Biochemist: Which surface of the target does this antibody Fv cover?

Structural biologist: A patch of helices and neighbouring loops on a glyoxalase-like domain-containing protein from Mycobacteriales. The structures and binding effects we discuss are all inferred by computation, not observed.

Biochemist: The target sequence is: MAGISARRVVVALDCPNARELAEFYASMLGWRIHDGENPDWVDVLPPEGESGALALACQTVPDFRAPTWPDGPVPTQVHLDFHVNSIADAEPTVLAAVARRHDHQPSQDGRFVVYLDPVGHPFCLCEE

The starting Fv is: VH: QVQLQESGPGLVKPSETLSLTCSISGVSSSNYLVSWIRQSPGKGLEWIGYIFNTGITFYNPSLKSRLTISVDTSKNQFSLKITSVTAADTAVYYCASSELYYGRELEYWGQGTPVTVSS VL: EIVLTQSPATLSVSPGGRASLSCRASQSVLFFLSWYQQKPGQAPRLVIYGASNRATDISPRFSGSRSGTDFNLTISRMQSGDFAVYFCQQMFKGTATFGQGTKLEIK

The two are predicted to dock like this:
């Protein structure tokens, strides 16, 4: 059985302000912003000339509540893992883009580190 | 409540090293930063550098060659060293902190400590 | 290097009046811009962060706005405690820069 023929997968992140969160991810990743006619949806695309099936988007939602991972009333349902050659080499760039290291770090050997984006979504840098 | 206090010598001779300490207490977050800022007499604010409590540091490029910023986490103390000082380094020096809830906004400030560079 | 240019250098306003202070960035700083108030002999105090959010215990008379690289601080119904020097600061790309300040004085 063959699956569907998808040309792209978009992971959408809910947030209070689509443009602002999109600017964070574009800055951190070196990716491009693409605005359509809807100001409540902003795409974050890989650099021009780099092909890939994955893109991000940010969507404005009313009454946004930040996830409270690992505990609390707003459990995270989906998160992003970014695989890098070295977390130590990448972390200054992540912090310069104005992300925050999470207070809770489940990795005992440092093979992944958890961060918060500006609106409180957890994401990871991973070395594998 | 977060509290910061600068300490160190108020007078430094030209060509010597300026050395200051910032003590911080009352931080509820396990991730925060401390920033060093100075203000020359009658002038504006100049950012020197900031350091996360993990030790990751960002320096003002115009001062970077003379700067060392560090943390002793066991004492909750942050230090600033500026080598080869001149009269241009005369200023009130502040430390300030962010608990990183939104960005790098400096919500808490020390009182500031005046430092004079004079022979 | 990111340069923040504040204008005017000095602004005279009558008590009860409205002040508008400008900060222009030489290149994009996204929304990572803050405003600080400083009175003589005191440390700066955070007023606005993230371009438009009021800091803790800051009166609703203070508001911040952004249009691209142009940022504004507006203070309505000026009170005696609002006359001070105001600085903008950006904290993007691992650097932080202050504007040169705007002195807000009684007319």
């Amino acid at each position: 059985m063959a699956g569907i023929s998808a040309r792209r997968v978009v992971v959408a992140l809910d947030c209070p302000n689509a443009r602002e969160l999109a600017e964070f991810y574009a800055s951190m990743l070196g990716w491009r912003i693409h605005d359509g006619e809807n100001p409540d949806w902003v795409d974050v695309l890989p650099p021009e000339g780099e092909s890939g099936a994955l893109a991000l988007a940010c969507q404005t939602v009313p009454d946004f509540r930040a996830p409270t991972w690992p505990d609390g009333p707003v459990p995270t349902q989906v998160h992003l893992d970014f695989h890098v050659n070295s977390i130590a080499d990448a972390e200054p760039t992540v912090l310069a883009a104005v992300a925050r290291r999470h207070d809770h770090q489940p990795s005992q050997d440092g093979r992944f580190v958890v961060y918060l984006d500006p609106v409180g979504h957890p994401f990871c840098l991973c070395e594998e | 409540q977060v509290q910061l206090q600068e300490s160190g010598p108020g007078l430094v001779k030209p060509s010597e090293t300026l050395s200051l300490t910032c003590s911080i207490s009352g931080v509820s977050s396990s991730n925060y930063l401390v920033s060093w800022i100075r203000q020359s007499p009658g002038k504006g604010l100049e950012w020197i550098g900031y350091i996360f409590n993990t030790g990751i540091t960002f320096y003002n490029p115009s001062l970077k060659s003379r700067l060392t910023i560090s943390v002793d986490t066991s004492k909750n103390q942050f230090s600033l060293k500026i080598t080869s000082v001149t009269a241009a380094d005369t200023a009130v020096y502040y430390c300030a902190s962010s608990e990183l809830y939104y960005g790098r906004e400096l919500e808490y400030w020390g009182q500031g400590t005046p430092v004079t560079v004079s022979s | 290097e990111i340069v923040l240019t504040q204008s005017p250098a000095t602004l005279s306003v009558s008590p009860g009046g409205r002040a508008s202070l400008s900060c222009r960035a030489s290149q994009s700083v996204l929304f990572f811009l803050s405003w600080y108030q400083q009175k003589p002999g005191q440390a700066p105090r955070l007023v606005i962060y993230g371009a438009s959010n009021r800091a803790t215990d800051i009166s609703p008379r203070f508001s911040g706005s952004r249009s691209g690289t142009d940022f504004n601080l507006t203070i309505s119904r000026m009170q005696s405690g609002d006359f001070a020097v105001y600085f903008c600061q950006q904290m993007f790309k691992g650097t932080a820069t202050f504007g040169q300040g705007t002195k807000l004085e009684i007319k």

H: and L: mark the antibody's heavy and light chains, unprefixed residues belong to the target, and numbering runs sequentially along each chain.

The first candidate is H:N31Q/H:F58W/H:Y102N. H:Asn31 hydrogen-bonds along Arg101, His102 and Asp103, H:Phe58 rests on Pro92 and Ala96, and H:Tyr102 grazes Pro118. Tell me whether it gains or loses affinity.

Structural biologist: It loses a great deal of predicted affinity. No reliable bound arrangement emerges, so contacts cannot say which edit is responsible. The starting design remains the incumbent, our best so far.

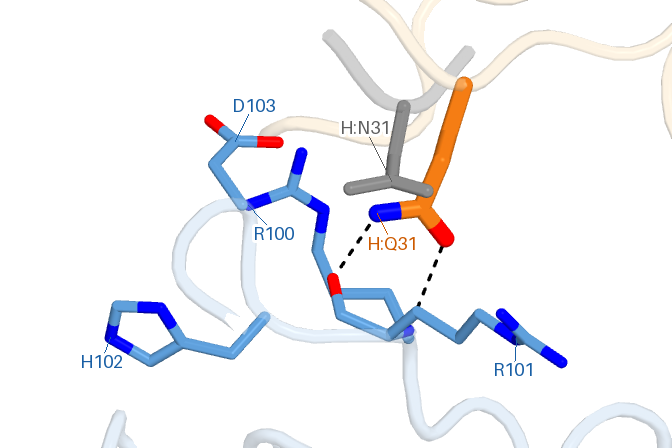
H:N31Q beside Arg100, Arg101, His102 and Asp103, with the old side chain gray, the new one orange and target residues blue. Only one of the repeated predictions is pictured each time, with dashes for its possible hydrogen bonds; the description keeps to bonds found in a majority of the models.

Biochemist: In CDR-H2, H:Thr54 just reaches Arg101. In CDR-H3, H:Arg104 lies against Val98 and hydrogen-bonds to the backbone of Leu95 and Ala99. Does H:T54N/H:R104H bind less well than the incumbent?

Structural biologist: No, it is predicted to bind better and takes over. H:His104 keeps the Val98 contact without those hydrogen bonds, and H:Asn54 brushes Glu91. H:Ile56 picks up Pro92, while H:Ser29 loses its bond to Arg100. Less positive charge near Arg100 may help, but neither edit is isolated.

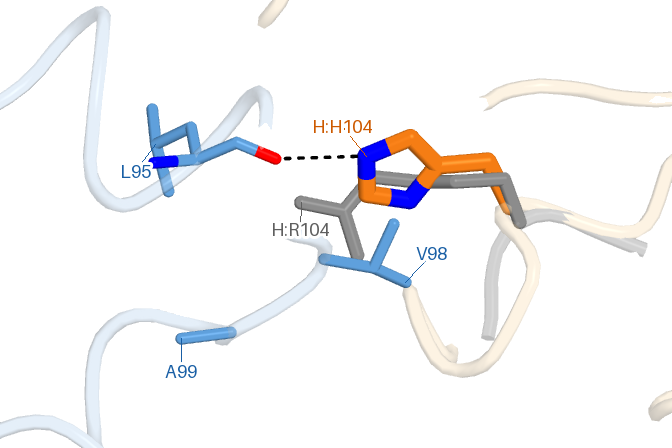
H:R104H with Leu95, Val98 and Ala99.

Biochemist: H:Leu100 leans on Arg100, which H:Tyr101 only skims. Does H:L100Y/H:Y101Q, in CDR-H3, lose affinity?

Structural biologist: No, it gains predicted affinity, and both edits carry forward. The backbone of H:Tyr100 hydrogen-bonds to Arg100, and H:Gln101 lightly meets Arg100 and Leu116. The pair may seat the loop better around that arginine.

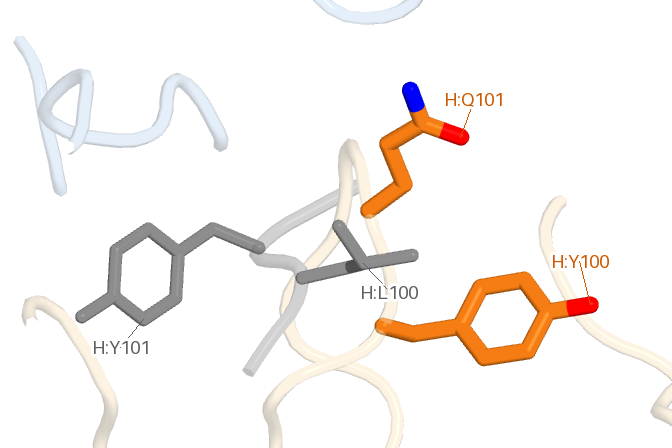
H:L100Y/H:Y101Q, with the old binder laid onto the new pose and no target residue close enough to draw.

Biochemist: Consider H:N31E in CDR-H1. The asparagine side chain lies along Arg101 and hydrogen-bonds to Asp103 and the His102 backbone. Does the edit raise, lower or preserve binding?

Structural biologist: It roughly preserves computed binding, so the incumbent stays. Glutamate trades those hydrogen bonds for a salt bridge with Arg101, and H:Ser30 adds a bond to the Asp103 backbone. Gains and losses plausibly cancel.

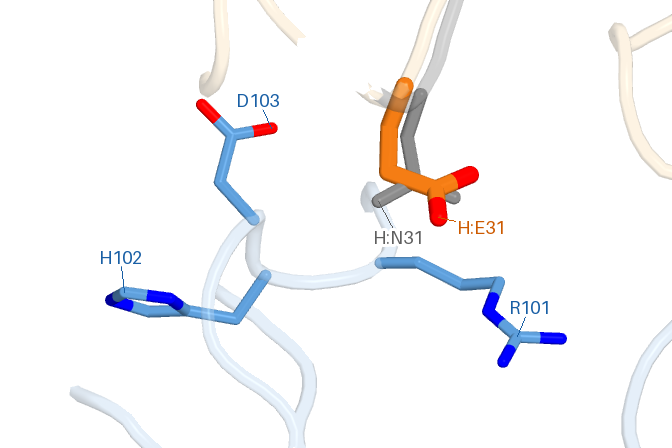
H:N31E with Arg101, His102 and Asp103.

Biochemist: L:Gly94, in CDR-L3, has only a glancing contact with Ala96. Tell me whether L:G94S gains or loses affinity.

Structural biologist: Predicted affinity falls sharply. Serine meets Ala96 just as faintly, so contacts don't explain it. Glycine may permit a loop shape that supports the neighbouring backbone hydrogen bond between L:Lys93 and Ala96.

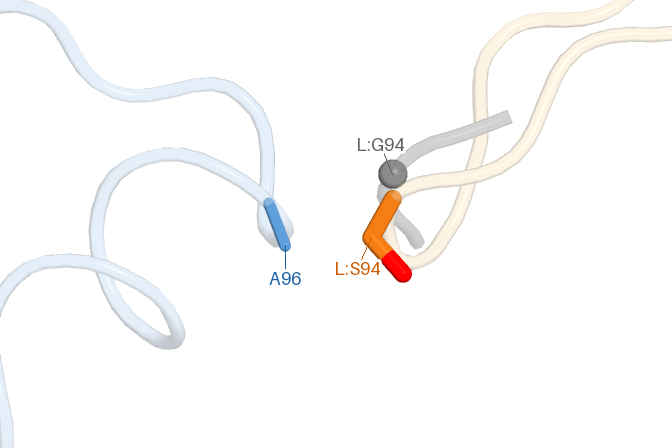
L:G94S next to Ala96.

Biochemist: H:Ile56, in CDR-H2, sits against Glu91, Pro92 and Leu95 on a helix. Does H:I56Y bind less well than the incumbent?

Structural biologist: Yes, far less well in the prediction. Tyrosine retains Glu91 and Pro92 and even hydrogen-bonds to Glu91, but loses Leu95. An exposed polar bond probably cannot replace the fit of a branched hydrophobic side chain against that leucine.

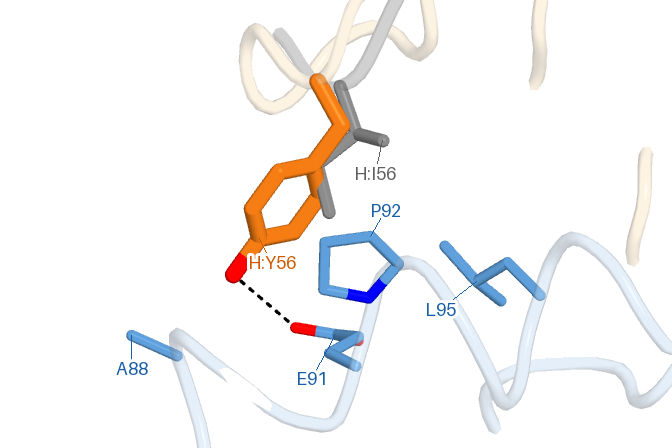
H:I56Y with Ala88, Glu91, Pro92 and Leu95.

Biochemist: H:Asn54 hardly reaches Glu91 and Arg101, while H:Phe58 covers Pro92 and Ala96. Does H:N54W/H:F58L lose affinity?

Structural biologist: Yes, the predicted loss is large. Tryptophan spreads over Glu91, Leu95 and Arg101 and hydrogen-bonds to Glu91, but leucine leaves Pro92 and only grazes Ala96. H:Ser30 also loses its bonds to Asp103, and H:Ile56 its contact with Glu91. The missing phenyl ring, crowding by tryptophan, or both could be responsible.

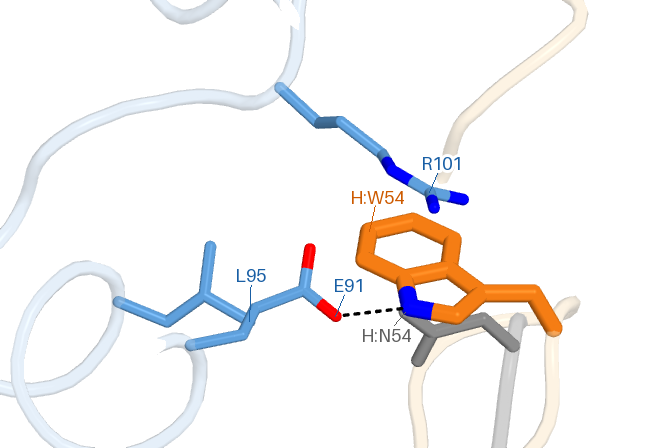
H:N54W with Glu91, Leu95 and Arg101.

Biochemist: Consider H:F58Y/H:E99W/L:F31W. H:Phe58 covers Pro92 and Ala96, H:Glu99 skims Arg100, and L:Phe31 contacts Glu20 and Pro118. Is binding raised, lowered or preserved?

Structural biologist: Modelled binding is greatly lowered, with no dependable placement on the target. All three side chains grow, so crowding is conceivable, but there are no contacts to check that against.

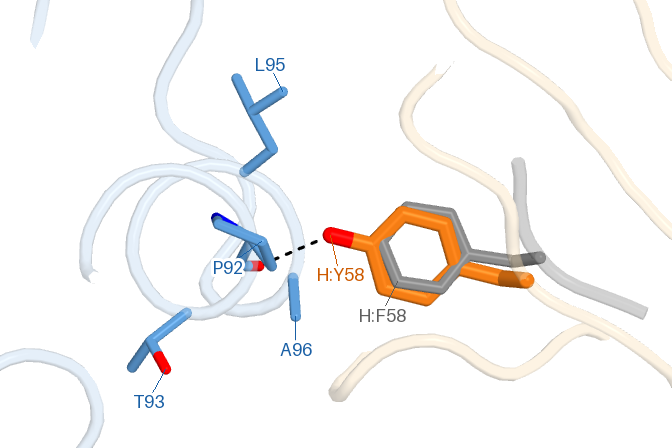
H:F58Y with Pro92, Thr93, Leu95 and Ala96.

Biochemist: H:F58Y/H:Y102L/H:G103D changes that same phenylalanine, along with H:Tyr102, which rests on Pro118 and Val119, and H:Gly103, which brushes Val98 and Arg100. Tell me whether it gains or loses affinity.

Structural biologist: It is predicted to lose heavily. H:Tyr58 keeps Ala96 but exchanges packing against Pro92 for a hydrogen bond to its backbone. H:Leu102 contacts Arg100, Pro118 and Val119, and H:Asp103 grazes Val98. Added polarity beside hydrophobic surface may be costly, though this candidate cannot separate the edits.

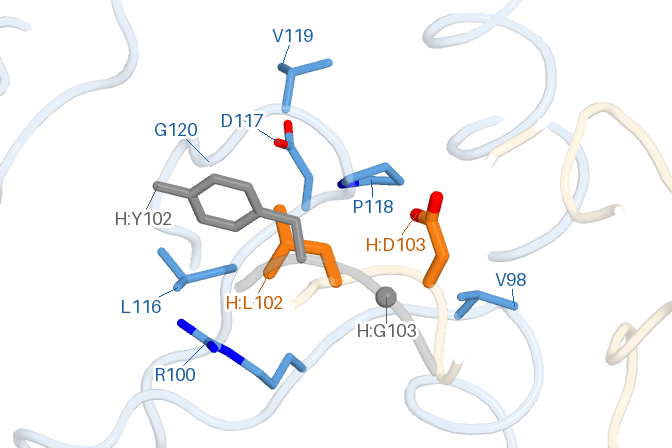
H:Y102L/H:G103D with Val98, Arg100 and the stretch from Leu116 to Gly120.

Biochemist: L:Phe32, in CDR-L1, spans Val98 and Pro118. Does L:F32L bind less well than the incumbent?

Structural biologist: Yes, it is expected to bind less well. Leucine holds Val98 but loses Pro118, suggesting that it takes the ring's reach to bridge these two hydrophobic loop residues.

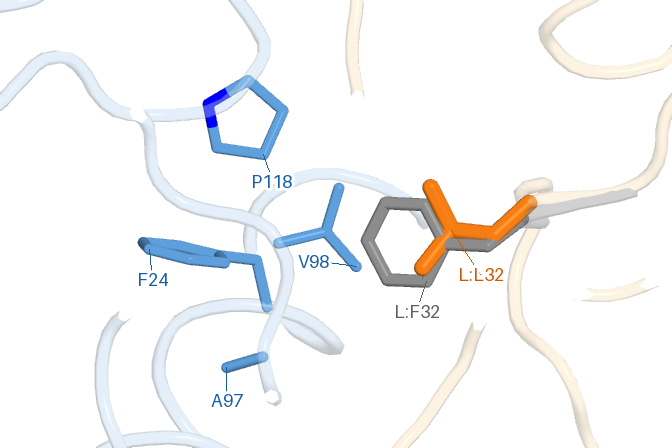
L:F32L with Phe24, Ala97, Val98 and Pro118.

Biochemist: H:F58I/H:Y102A replaces the ring over Pro92 and Ala96 and the ring over Pro118 and Val119. Does it lose affinity?

Structural biologist: Yes, computed affinity drops steeply, and the bound geometry becomes uncertain. Smaller side chains probably leave both hydrophobic patches poorly covered, but I cannot apportion the loss.

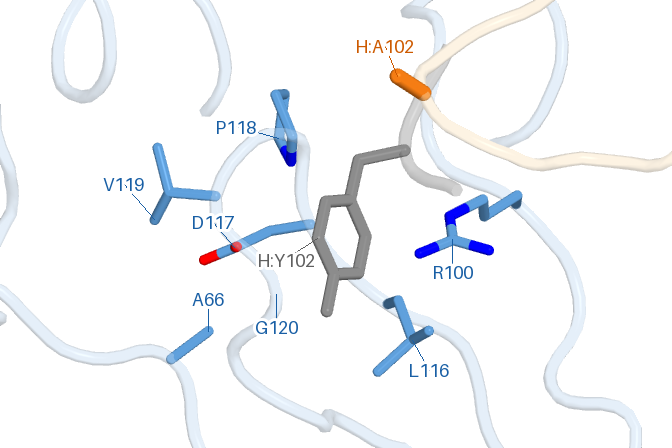
H:Y102A with Ala66, Arg100 and Leu116 through Gly120.

Biochemist: Consider H:N31D. The incumbent's asparagine still lies along Arg101, bonding to Asp103 and the His102 backbone. Does this raise, lower or preserve binding?

Structural biologist: It lowers predicted binding. Aspartate keeps its own backbone bonds and the Arg101 contact, but loses the amide's hydrogen bonds, as glutamate does. Unlike glutamate, it makes no compensating salt bridge, probably because it is too short.

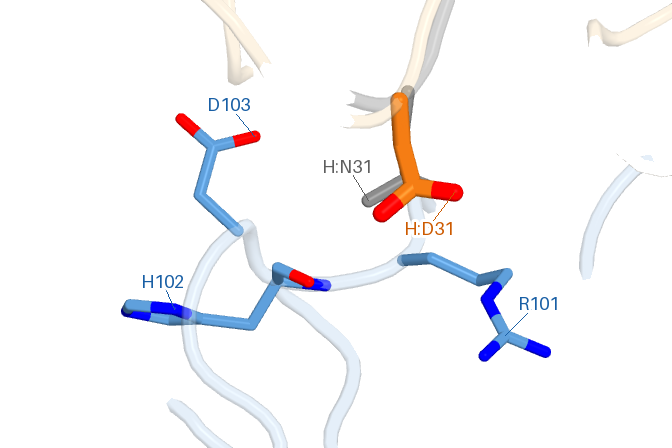
H:N31D with Arg101, His102 and Asp103.

Biochemist: H:His104 sits against Val98. Tell me whether H:H104Y gains or loses affinity.

Structural biologist: Neither; predicted affinity is about the same, and histidine stays. Tyrosine contacts Leu95 and Val98 and hydrogen-bonds to the backbone of Leu95 and Ala99, while L:Phe92 picks up Ala97. Why these additions bring no benefit is unclear.

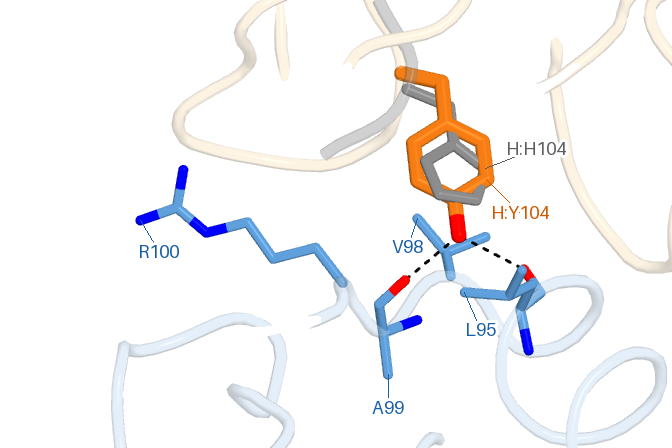
H:H104Y with Leu95, Val98, Ala99 and Arg100.

Biochemist: Now take H:G103D alone, replacing the glycine that brushes Val98 and Arg100. Does it bind less well than the incumbent?

Structural biologist: Yes, modelled binding is weaker. Aspartate only skims Val98 and forms no salt bridge with Arg100, so glycine's small size or flexibility may matter here. The loss is milder than with H:F58Y/H:Y102L/H:G103D, suggesting that one or both of those other edits also hurt.

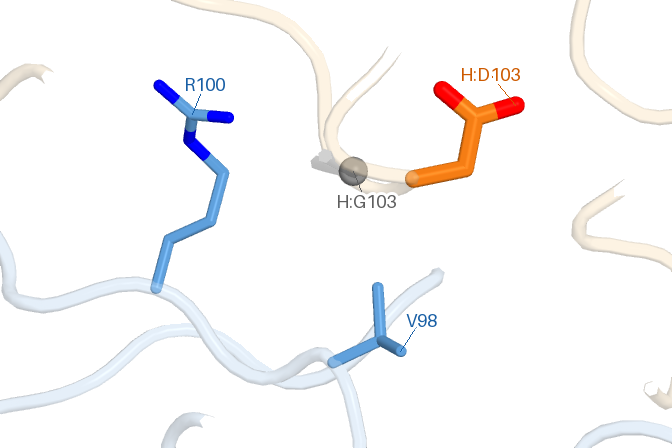
H:G103D with Val98 and Arg100.

Biochemist: H:Tyr32, in CDR-H1, makes no lasting contact with the target. Does H:Y32N lose affinity?

Structural biologist: No, it gains predicted affinity and becomes the incumbent. Asparagine only just reaches Arg100, but H:Gln101 now hydrogen-bonds to Asp103 and settles against Leu116. The benefit looks indirect: removing a bulky ring may let CDR-H3 approach more closely.

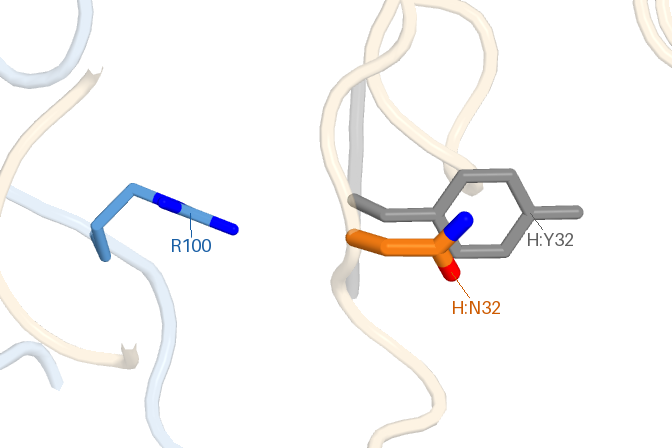
H:Y32N near Arg100.

Biochemist: Consider H:N31E/H:E105Q/L:A51T. H:Asn31 still engages the loop from Arg100 to Asp103, while H:Glu105 and L:Ala51 have no consistent target contact. Is binding raised, lowered or preserved?

Structural biologist: Predicted binding is raised, and all three carry forward. H:Glu31 forms the Arg101 salt bridge while giving up His102 and Asp103, L:Thr51 grazes Glu20, and H:Gln105 stays clear of the target. H:Tyr100 loses its backbone bond to Arg100 but nestles against His102, Asp103 and Leu116, and H:Gln101 loses its Asp103 bond. Since H:N31E alone is neutral on the earlier incumbent, the gain may depend on its companions or on H:Asn32.

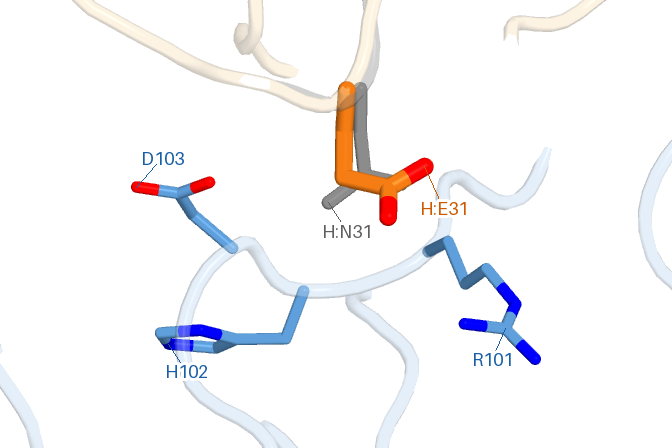
H:N31E alongside Arg101, His102 and Asp103.

Biochemist: H:Ser30 hydrogen-bonds to Asp103 through both backbone and hydroxyl. Tell me whether H:S30G gains or loses affinity.

Structural biologist: Neither; computed affinity is essentially unchanged, so serine stays. Glycine retains the backbone bond, which suggests the hydroxyl adds little.

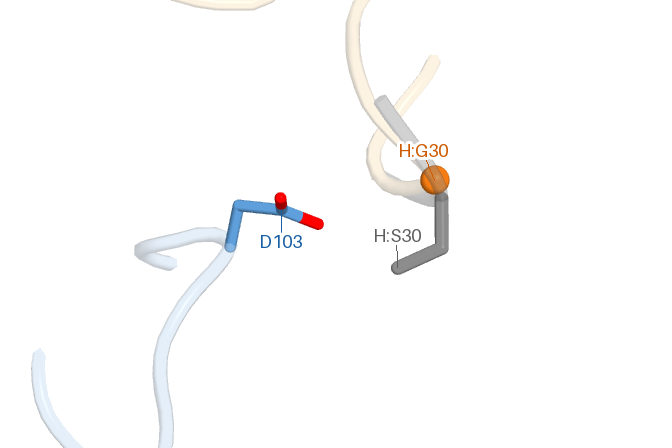
H:S30G next to Asp103.

Biochemist: Which design is best overall?

Structural biologist: The one carrying H:N31E/H:Y32N/H:T54N/H:L100Y/H:Y101Q/H:R104H/H:E105Q/L:A51T, predicted to bind far better than the start, with a confidently modelled interface.

Its sequence is: VH: QVQLQESGPGLVKPSETLSLTCSISGVSSSENLVSWIRQSPGKGLEWIGYIFNNGITFYNPSLKSRLTISVDTSKNQFSLKITSVTAADTAVYYCASSEYQYGHQLEYWGQGTPVTVSS VL: EIVLTQSPATLSVSPGGRASLSCRASQSVLFFLSWYQQKPGQAPRLVIYGTSNRATDISPRFSGSRSGTDFNLTISRMQSGDFAVYFCQQMFKGTATFGQGTKLEIK

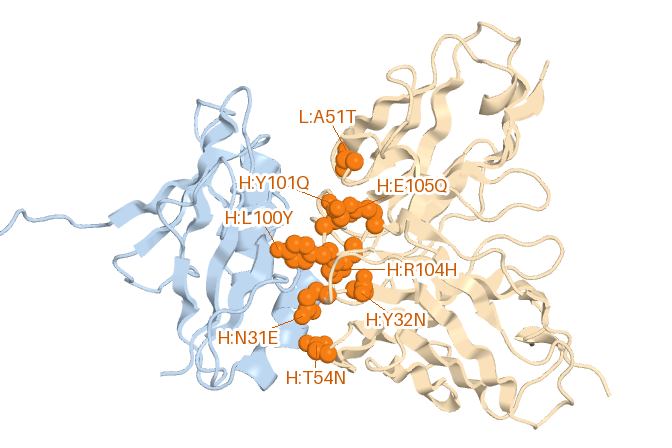
The whole final complex, with the target pale blue, the binder pale orange and side chains that differ from the start as orange spheres.

Biochemist: So what does this target want from a binder?

Structural biologist: The predictions favor closely fitted hydrophobic cover in two places. On the helix bearing Pro92, Leu95 and Ala96, that means H:Phe52, branched H:Ile56 and H:Phe58. Across Val98, Pro118 and Val119, it means the rings of L:Phe31, L:Phe32 and H:Tyr102, with histidine or tyrosine at H:104. Single edits support H:Ile56 and L:Phe32; the case for H:Phe58, H:Tyr102 and L:Phe31 rests on combined edits, and for H:Phe52 on contacts alone.

Along the charged loop from Arg100 to Asp103, they favor polar partners: a backbone bond from H:30, asparagine or salt-bridging glutamate at H:31, and tyrosine at H:100, with the smaller asparagine at H:32. In the final model, H:Ser98 and the H:Gly103 backbone also hydrogen-bond to Arg100.

They disfavor aspartate at H:31 or H:103, serine in place of L:Gly94, and giving up hydrophobic fit on the helix for an extra hydrogen bond.